# Pairing a minibinder with a strand of TagF

An exposed β-strand offers a binder backbone hydrogen bonds, but water can satisfy those groups too. The chemical problem at such a site is to surround the strand pairing with side chains that repay the cost of displacing that water. Here the strand belonged to TagF, a type VI secretion system-associated protein from Alcaligenaceae, and the binder was a 72-residue miniprotein.

Target sequence: MSAPSYTPSIDDLSRALGWYGKLPAAGDFVRRRLSSDVVNWWHRWLELGLPNLKENHSGQTMFFHAPIWNFALPASHGAPMVQLGCIAPSRDRVGRLYPLLVSLYLPPDYYDPQLLMGSSRFYQQAGQSLLQAVSLGCSVEQFDRSLGNISLTMTAMLKRKTAVEPPQNGGDILSILNAGHEQPPIERFQEMNSSWPDLANYFNPTGSNSFWWTNQATGAASRAQMHGGAPNNALFKTLFLSFQ

Starting binder: DFNLEVDDPDFELDKEVEFDDGRRRYTFRLRNQDGDEISLTVNADDPGARKLVQLFQDAARRRFGVTLKLID

A model of the two together, with the target as the first chain:
């Protein structure tokens, strides 16, 4: 079996931050800038897990109370690309439950541990965009535009790997975090208290293990899941059905 | 096959064992009093299972400052 080959250049990565799933502003599934391989890979796993929401009366409530999760996924188990991103519990306009996810996907050859070490702004921005889409009523087009700004942040990190220039901070909501000339207060709750203090040392871009940790956009308690092998039903339950 | 213990009263360590299609799967959850948690899901028979358990022990030490003891 062969999968379609897609290998973006580094310049293409500024436009490779894609998304897929359901959000309240849309009547059905939406996807942007994710290949069918990536979408089908996510869907196969998520559709195995979603029936669990009907197994007891509290399943839908637990799903709604689940946090946004960050992930770092290897290029393995049928996924051709490394994926860095976030996933949130969600629904469409008529209330049909299905997550919404954002994924920056890249060939494993482009992965470098510095990408994860410098990714806190990426995960913070992605979580905020997901929160706006799933809970705060932003439109599909507003959500999509917010991801364009996030792509620029990650592209700057990749270029910094090959250059000495500082990361780009141009005028977005995170510029306040970096623009404090006297160092802003330690009220930023993002990855300053990382659930995986050495994640870049643990993550193998072609290995078998995936890493999941709570995004702090919703103020949830810090949780982290280390998962061996392909995403399965047990992982789905841990992420979405462990919150009351 | 994998048994972990924590020697710190401020932490709770839970182990779930599941059998799925004849394969034993462990889920370990280490939680502090504030509800912060790290967890691991691994199939006992996977070749990399011991390595993943060792990475989990290291994460517990670095994240929470606690030592998990592996009892074979």
């Amino acid at each position: 079996m062969s999968a379609p080959s897609y290998t973006p250049s580094i310049d293409d990565l500024s436009r490779a931050l894609g998304w897929y799933g359901k959000l309240p502003a849309a009547g059905d599934f939406v996807r942007r800038r994710l290949s069918s391989d990536v979408v089908n890979w996510w869907h196969r796993w998520l559709e195995l897990g979603l029936p669990n929401l009907k197994e007891n009366h509290s399943g839908q409530t637990m799903f709604f109370h689940a946090p946004i999760w960050n992930f770092a996924l290897p290029a393995s188990h049928g996924a051709p690309m490394v994926q860095l991103g976030c996933i949130a519990p969600s629904r469409d306009r008529v209330g049909r439950l299905y997550p919404l996810l954002v994924s920056l996907y890249l060939p494993p050859d482009y992965y470098d541990p510095q990408l994860l070490m410098g990714s806190s702004r990426f995960y913070q921005q992605a979580g905020q965009s997901l929160l706006q889409a799933v809970s705060l009523g932003c439109s599909v087009e507003q959500f999509d535009r917010s991801l364009g700004n996030i792509s620029l942040t990650m592209t700057a990190m990749l270029k910094r790997k090959t250059a000495v220039e500082p990361p780009q901070n141009g005028g977005d909501i995170l510029s306040i975090l970096n623009a404090g000339h006297e160092q802003p207060p330690i009220e930023r709750f993002q990855e300053m208290n990382s659930s995986w203090p050495d994640l870049a040392n643990y993550f193998n871009p072609t290995g078998s293990n995936s890493f999941w940790w709570t995004n702090q956009a919703t103020g949830a308690a810090s949780r982290a899941q280390m998962h061996g092998g392909a995403p399965n039903n047990a992982l789905f339950k841990t992420l979405f059905l462990s919150f009351q | 096959d994998f048994n972990l213990e924590v020697d710190d009263p401020d932490f709770e360590l839970d182990k779930e064992v599941e059998f799925d299609d004849g394969r034993r799967r462990y889920t370990f959850r280490l939680r502090n009093q504030d509800g912060d948690e790290i967890s691991l899901t691994v199939n006992a028979d996977d070749p990399g299972a011991r390595k993943l358990v060792q990475l989990f022990q290291d994460a517990a030490r670095r994240r929470f400052g606690v030592t998990l003891k592996l009892i074979d």

All structures and binding changes described here were predicted computationally, not observed in an experiment.

In the starting model, Glu37, Ser39 and Thr41 of the binder's fourth strand paired with the target backbone from Ser222 to Gly228. The binder's helix lay alongside, against target residues including Trp196, Asp198, Tyr202 and Met226. Each round was built on and compared with the baseline, the best design up to that point.

## Round 1: Leu52Pro

When Leu52Pro was introduced, the predicted verdict for binding was impairment. Leu52, in the binder's helix, had rested against target Asn209 and Met226, which proline only grazed. Binder Arg63 also lost its packing against target Ser195. Proline has little reach and no amide hydrogen, so poorer packing or a disturbed helix could have been responsible. The starting design remained the baseline.

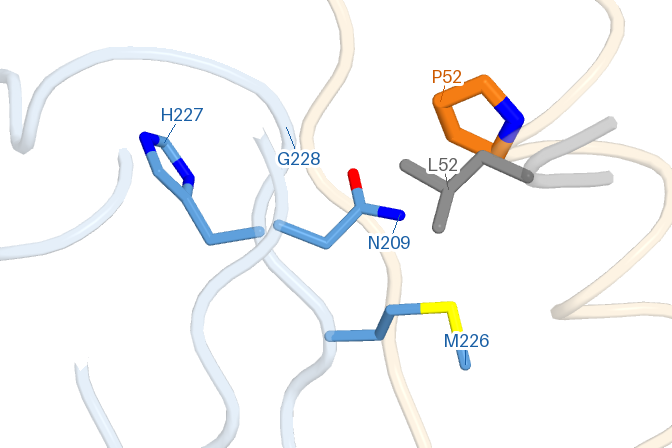
Leu52Pro, with the old side chain in gray, the new one in orange, and target Asn209, Met226, His227 and Gly228 in blue. The close-ups each come from a single predicted structure, whose polar contacts are dashed; the text counts only contacts that most of the models share.

## Round 2: Leu52Gln

Against the baseline, the Leu52Gln variant was predicted to bind more weakly. Glutamine stayed against target Asn209 and hydrogen-bonded to it and to Ser208, but gave up Met226. The new polar bonds apparently did not compensate for taking a hydrocarbon side chain away from the methionine. The swap was dropped.

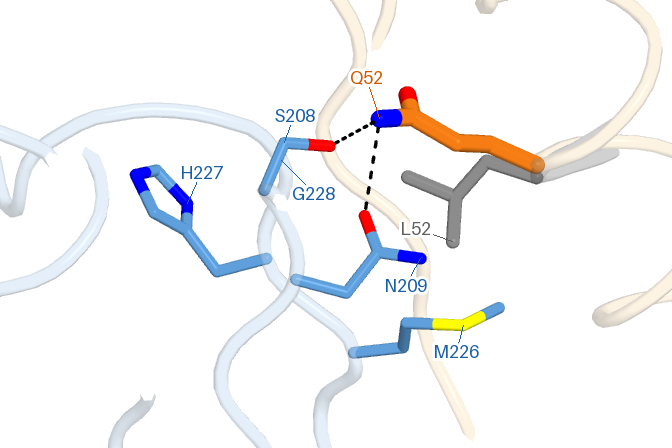
Leu52Gln beside target Ser208, Asn209 and Met226 through Gly228.

## Round 3: Asp36Met/Arg62Phe

As for Asp36Met/Arg62Phe, the binder ended up binding worse in the model. On the fourth strand, Met36 still touched target Ser222 but lacked the aspartate's hydrogen bond to its backbone. In the helix, Phe62 kept contact with target Pro197 while losing the packing and salt bridge with Asp198. Binder Glu37 also came away from target Arg223. Both swaps removed polar interactions, so neither could be blamed alone, and neither was kept.

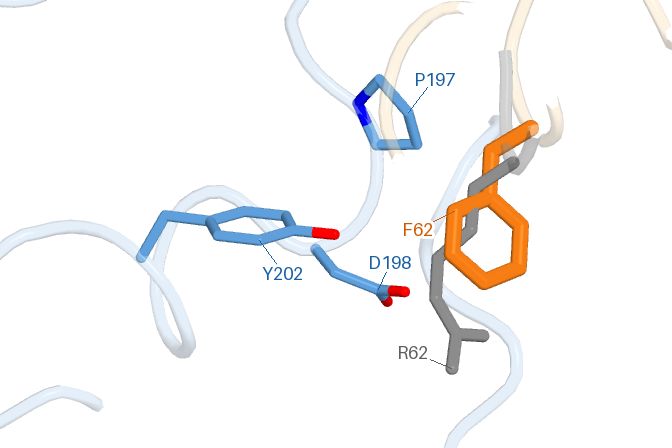
Arg62Phe with target Pro197, Asp198 and Tyr202.

## Round 4: Leu40Lys/Arg62Glu

With Leu40Lys/Arg62Glu in place, computed binding was impaired. Leu40, on the pairing strand, had leaned on target Met226, and Arg62 had engaged target Pro197 and Asp198. Neither replacement held a lasting contact, and the binder adopted a different pose. A charge beside methionine and a carboxylate facing aspartate were both plausible liabilities, though this round could not separate them. The baseline stood.

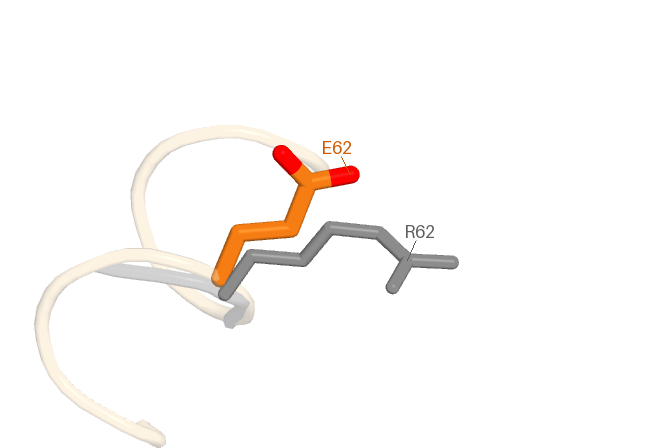
Arg62Glu, with the old binder superimposed on the new pose and no target residue near enough to draw.

## Round 5: Asp36Glu

Compared with the baseline, the Asp36Glu variant was predicted to bind more tightly. Glutamate preserved this strand position's charge and its packing against target Ser222, but lost the hydrogen bond to that residue's backbone. The contacts therefore did not explain the gain. Glu36 was carried forward in the new baseline.

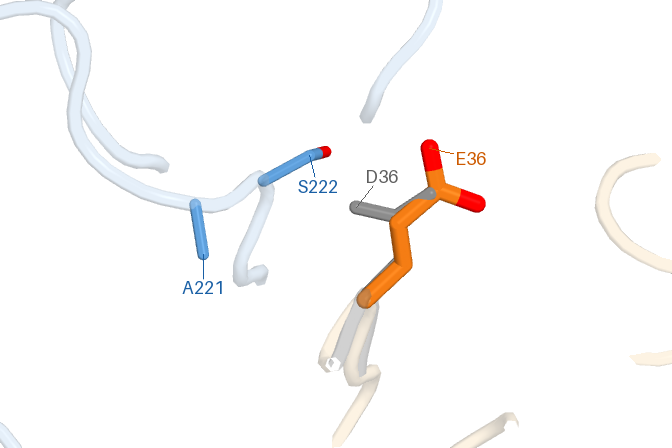
Asp36Glu next to target Ala221 and Ser222.

## Round 6: Lys15Ile/Glu18Asp

Lys15Ile/Glu18Asp left the binder with worse predicted binding. Both positions lay on its second strand. Residue 15 had no persistent partner on the target before or after, while shortening Glu18 removed a glancing contact with target Ala234. So small a change at the interface offered little explanation, and an effect within the binder itself remained possible. The pair was discarded.

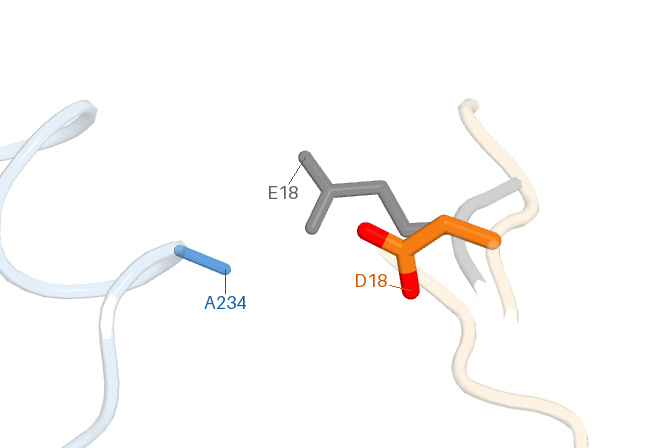
Glu18Asp near target Ala234.

## Round 7: Asp20Glu/Leu52Phe

When Asp20Glu/Leu52Phe was introduced, the computed verdict was a large improvement in binding. Phe52 retained the leucine's contacts with target Asn209 and Met226 and extended to Phe211, His227 and Gly228. On the second strand, Asp20 had only brushed target Asn232, whereas the longer Glu20 lay against it and formed a hydrogen bond. Binder Ser39 lost its hydrogen bond to target Gln225, and binder Leu55 its contact with target Met226.

Taken with the proline and glutamine results, this suggested that position 52 suited a broad nonpolar side chain able to cover the face of the target's strands. Glu20 may have contributed too, and both swaps entered the baseline.

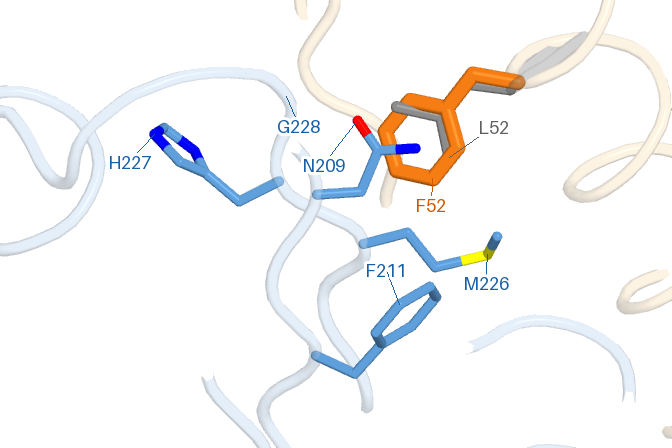
Leu52Phe among target Asn209, Phe211, Met226, His227 and Gly228, with the old binder overlaid on the new pose.

## Round 8: Ser39Ala/Arg62Glu

Set against the new baseline, the Ser39Ala/Arg62Glu variant was predicted to bind far more weakly. Ala39 maintained the backbone pairing with target Ala224 and Met226 but no longer touched Gln225. Glu62 lost the packing and salt bridge with target Asp198, and nearby in the helix, Asp58 and Ala59 lost their hydrogen bonds to target Tyr202. Repulsion from Asp198 may have loosened this stretch of helix, consistent with round 4, but Glu62 again came with another swap. Both were rejected.

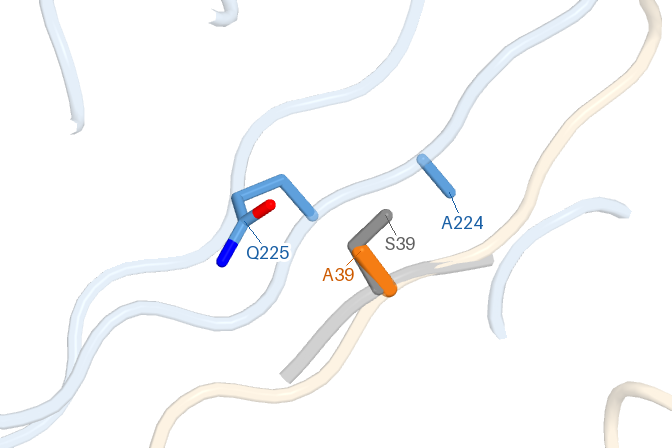
Ser39Ala alongside target Ala224 and Gln225.

## Round 9: Leu40Tyr/Phe56Tyr

As for Leu40Tyr/Phe56Tyr, modelled binding ended up far worse. On the strand, Tyr40 pressed against target Met226, which Leu40 had only skimmed in this baseline. In the helix, Tyr56 lost the contact that phenylalanine had made with the same methionine. The pose shifted, and binder Phe52 withdrew from target Phe211, His227 and Gly228. The space around Met226 may not have accommodated the added bulk and hydroxyl groups together. The baseline was unchanged.

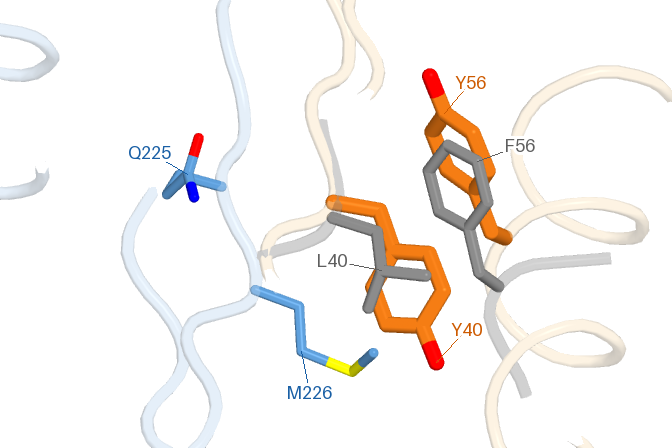
Leu40Tyr/Phe56Tyr with target Gln225 and Met226.

## Round 10: Arg25Trp/Ile38Leu

Introducing Arg25Trp/Ile38Leu brought a predicted improvement in binding. On the third strand, Arg25 had hydrogen-bonded to target His227 and the Gly228 backbone; tryptophan instead lay against both residues and Asn232. On the fourth, Ile38 had scarcely reached target Ala224, while leucine, which branches farther from the backbone, settled against Ala224 and Trp196.

Binder Glu18 also gained packing with target Ala234 and a salt bridge to Lys237, and binder Glu20 bonded to the target's Asn233 backbone. More extensive packing probably helped, although the share of each swap was unresolved. Both joined the baseline.

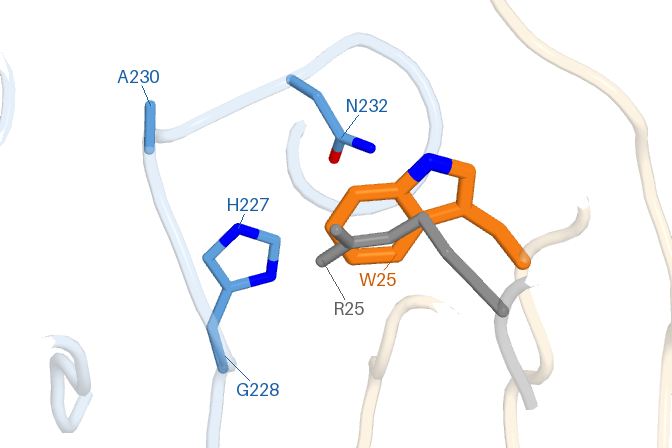
Arg25Trp beside target His227, Gly228, Ala230 and Asn232.

## Round 11: Glu18Val/Thr41Leu

The Glu18Val/Thr41Leu variant and the baseline were predicted to bind about equally. Val18 gave up target Ala234 and the Lys237 salt bridge. Leu41 kept the strand's backbone pairing with target Met226 and Gly228, but traded threonine's side-chain hydrogen bonds, including those to Gln225 and His227, for packing against His227, Ala234 and Leu235. The changes may have offset each other, or each may have mattered little. Neither was adopted.

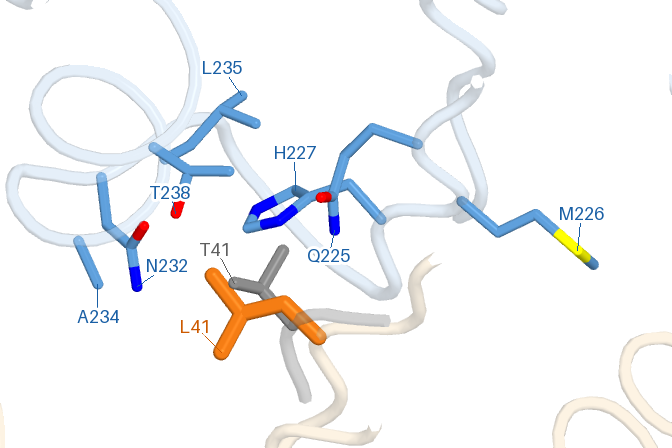
Thr41Leu amid target residues including Gln225, His227, Ala234 and Leu235.

## Round 12: Glu18Gln

With Glu18Gln, the binder ended up binding about as well as before in the model. Glutamine, similar in length but neutral, stayed against target Ala234 without the salt bridge to Lys237. That ion pair apparently added little, as is common where water competes for the charges. The baseline kept Glu18.

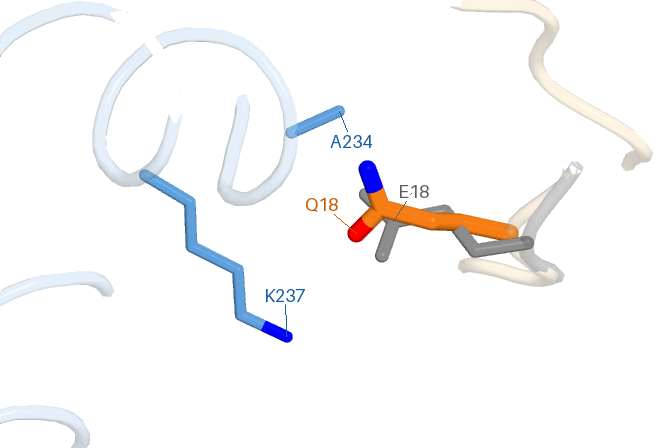
Glu18Gln near target Ala234 and Lys237, with the old binder superimposed on the new pose.

## Round 13: Arg63Met

When Arg63Met was introduced, the predicted verdict for binding was essentially no change. The helix's Arg63 had hydrogen-bonded to target Ser222 and the Ser195 backbone; methionine instead nestled among target Phe189, Met192 and Trp196. Binder Glu36 and Phe64 also picked up target Phe189, and binder Arg62 met target Pro184. The nonpolar arrangement seemed worth about as much as the polar one, despite its added contacts. Arg63 was retained.

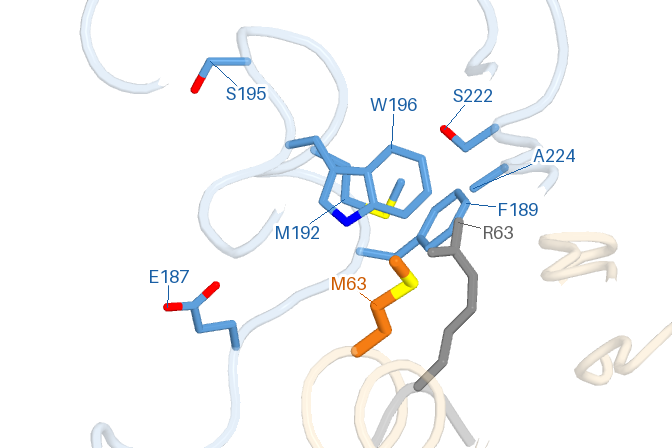
Arg63Met with target residues including Phe189, Met192, Ser195, Trp196 and Ser222.

## Round 14: Glu18Asp/Arg62Lys

Relative to the baseline, the Glu18Asp/Arg62Lys variant had about the same computed affinity. Asp18 lost the bridge to target Lys237 and only grazed Ala234. Lys62 remained against target Asp198, though without a salt bridge. Neither ion pair appeared essential here, and the tolerance of Asp18 cautioned against blaming it alone for round 6. The swaps were not carried forward.

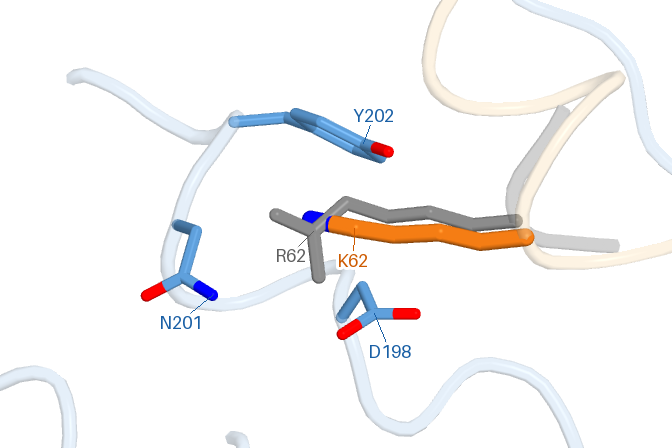
Arg62Lys beside target Asp198, Asn201 and Tyr202.

## Round 15: Arg62Ser

As for Arg62Ser, predicted binding ended up about where it had been. Serine replaced the salt bridge and packing at target Asp198 with a hydrogen bond. Binder Asp58 lost its hold on target Tyr202, and binder Glu18 its packing with target Ala234. Position 62 thus seemed to need no positive charge, and a polar group compatible with Asp198 may have sufficed. The baseline kept Arg62.

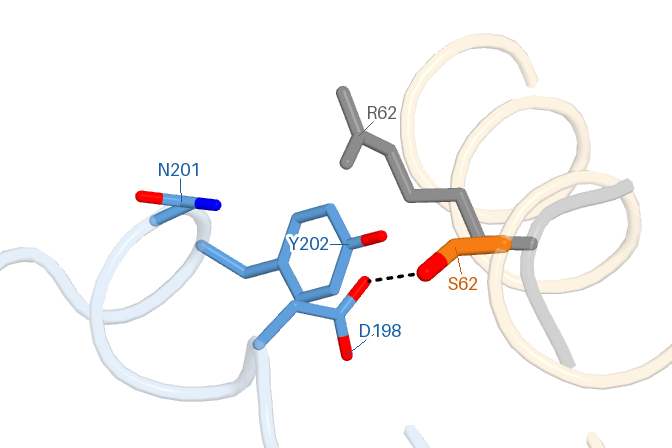
Arg62Ser with target Asp198, Asn201 and Tyr202.

## The resulting design and what TagF wants

The best design was the round 10 baseline, carrying Asp20Glu/Arg25Trp/Asp36Glu/Ile38Leu/Leu52Phe. It was predicted to bind far better than the start, and its interface was modelled with confidence.

Final binder: DFNLEVDDPDFELDKEVEFEDGRRWYTFRLRNQDGEELSLTVNADDPGARKFVQLFQDAARRRFGVTLKLID

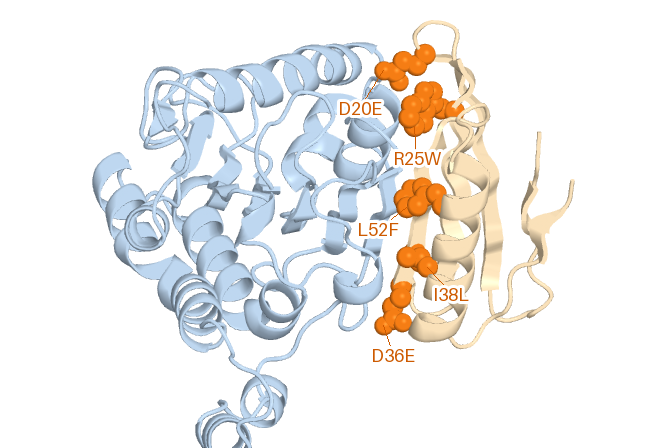
The whole final complex, with the target in pale blue, the binder in pale orange, and side chains that differ from the start as orange spheres.

The predictions favored a backbone pairing from binder residues 37, 39 and 41 to target Ser222 through Gly228, flanked by nonpolar side chains. Binder Leu40, Phe52 and Phe56 gathered around target Met226, binder Leu38 reached target Trp196, and binder Trp25 covered target His227 and Gly228. Glutamate was preferred to aspartate at binder position 36, and at position 20 it had the reach to bond to target Asn232. The support for Glu20 with Phe52, and for Trp25 with Leu38, applied to each pair as a whole.

Binder positions 18 and 63 were more permissive, and position 62 accepted arginine, lysine or serine opposite target Asp198. The predictions argued against proline or glutamine at binder position 52. With less certainty, because these swaps came in pairs, they also argued against glutamate or phenylalanine at 62, lysine at 40, and tyrosines at both 40 and 56.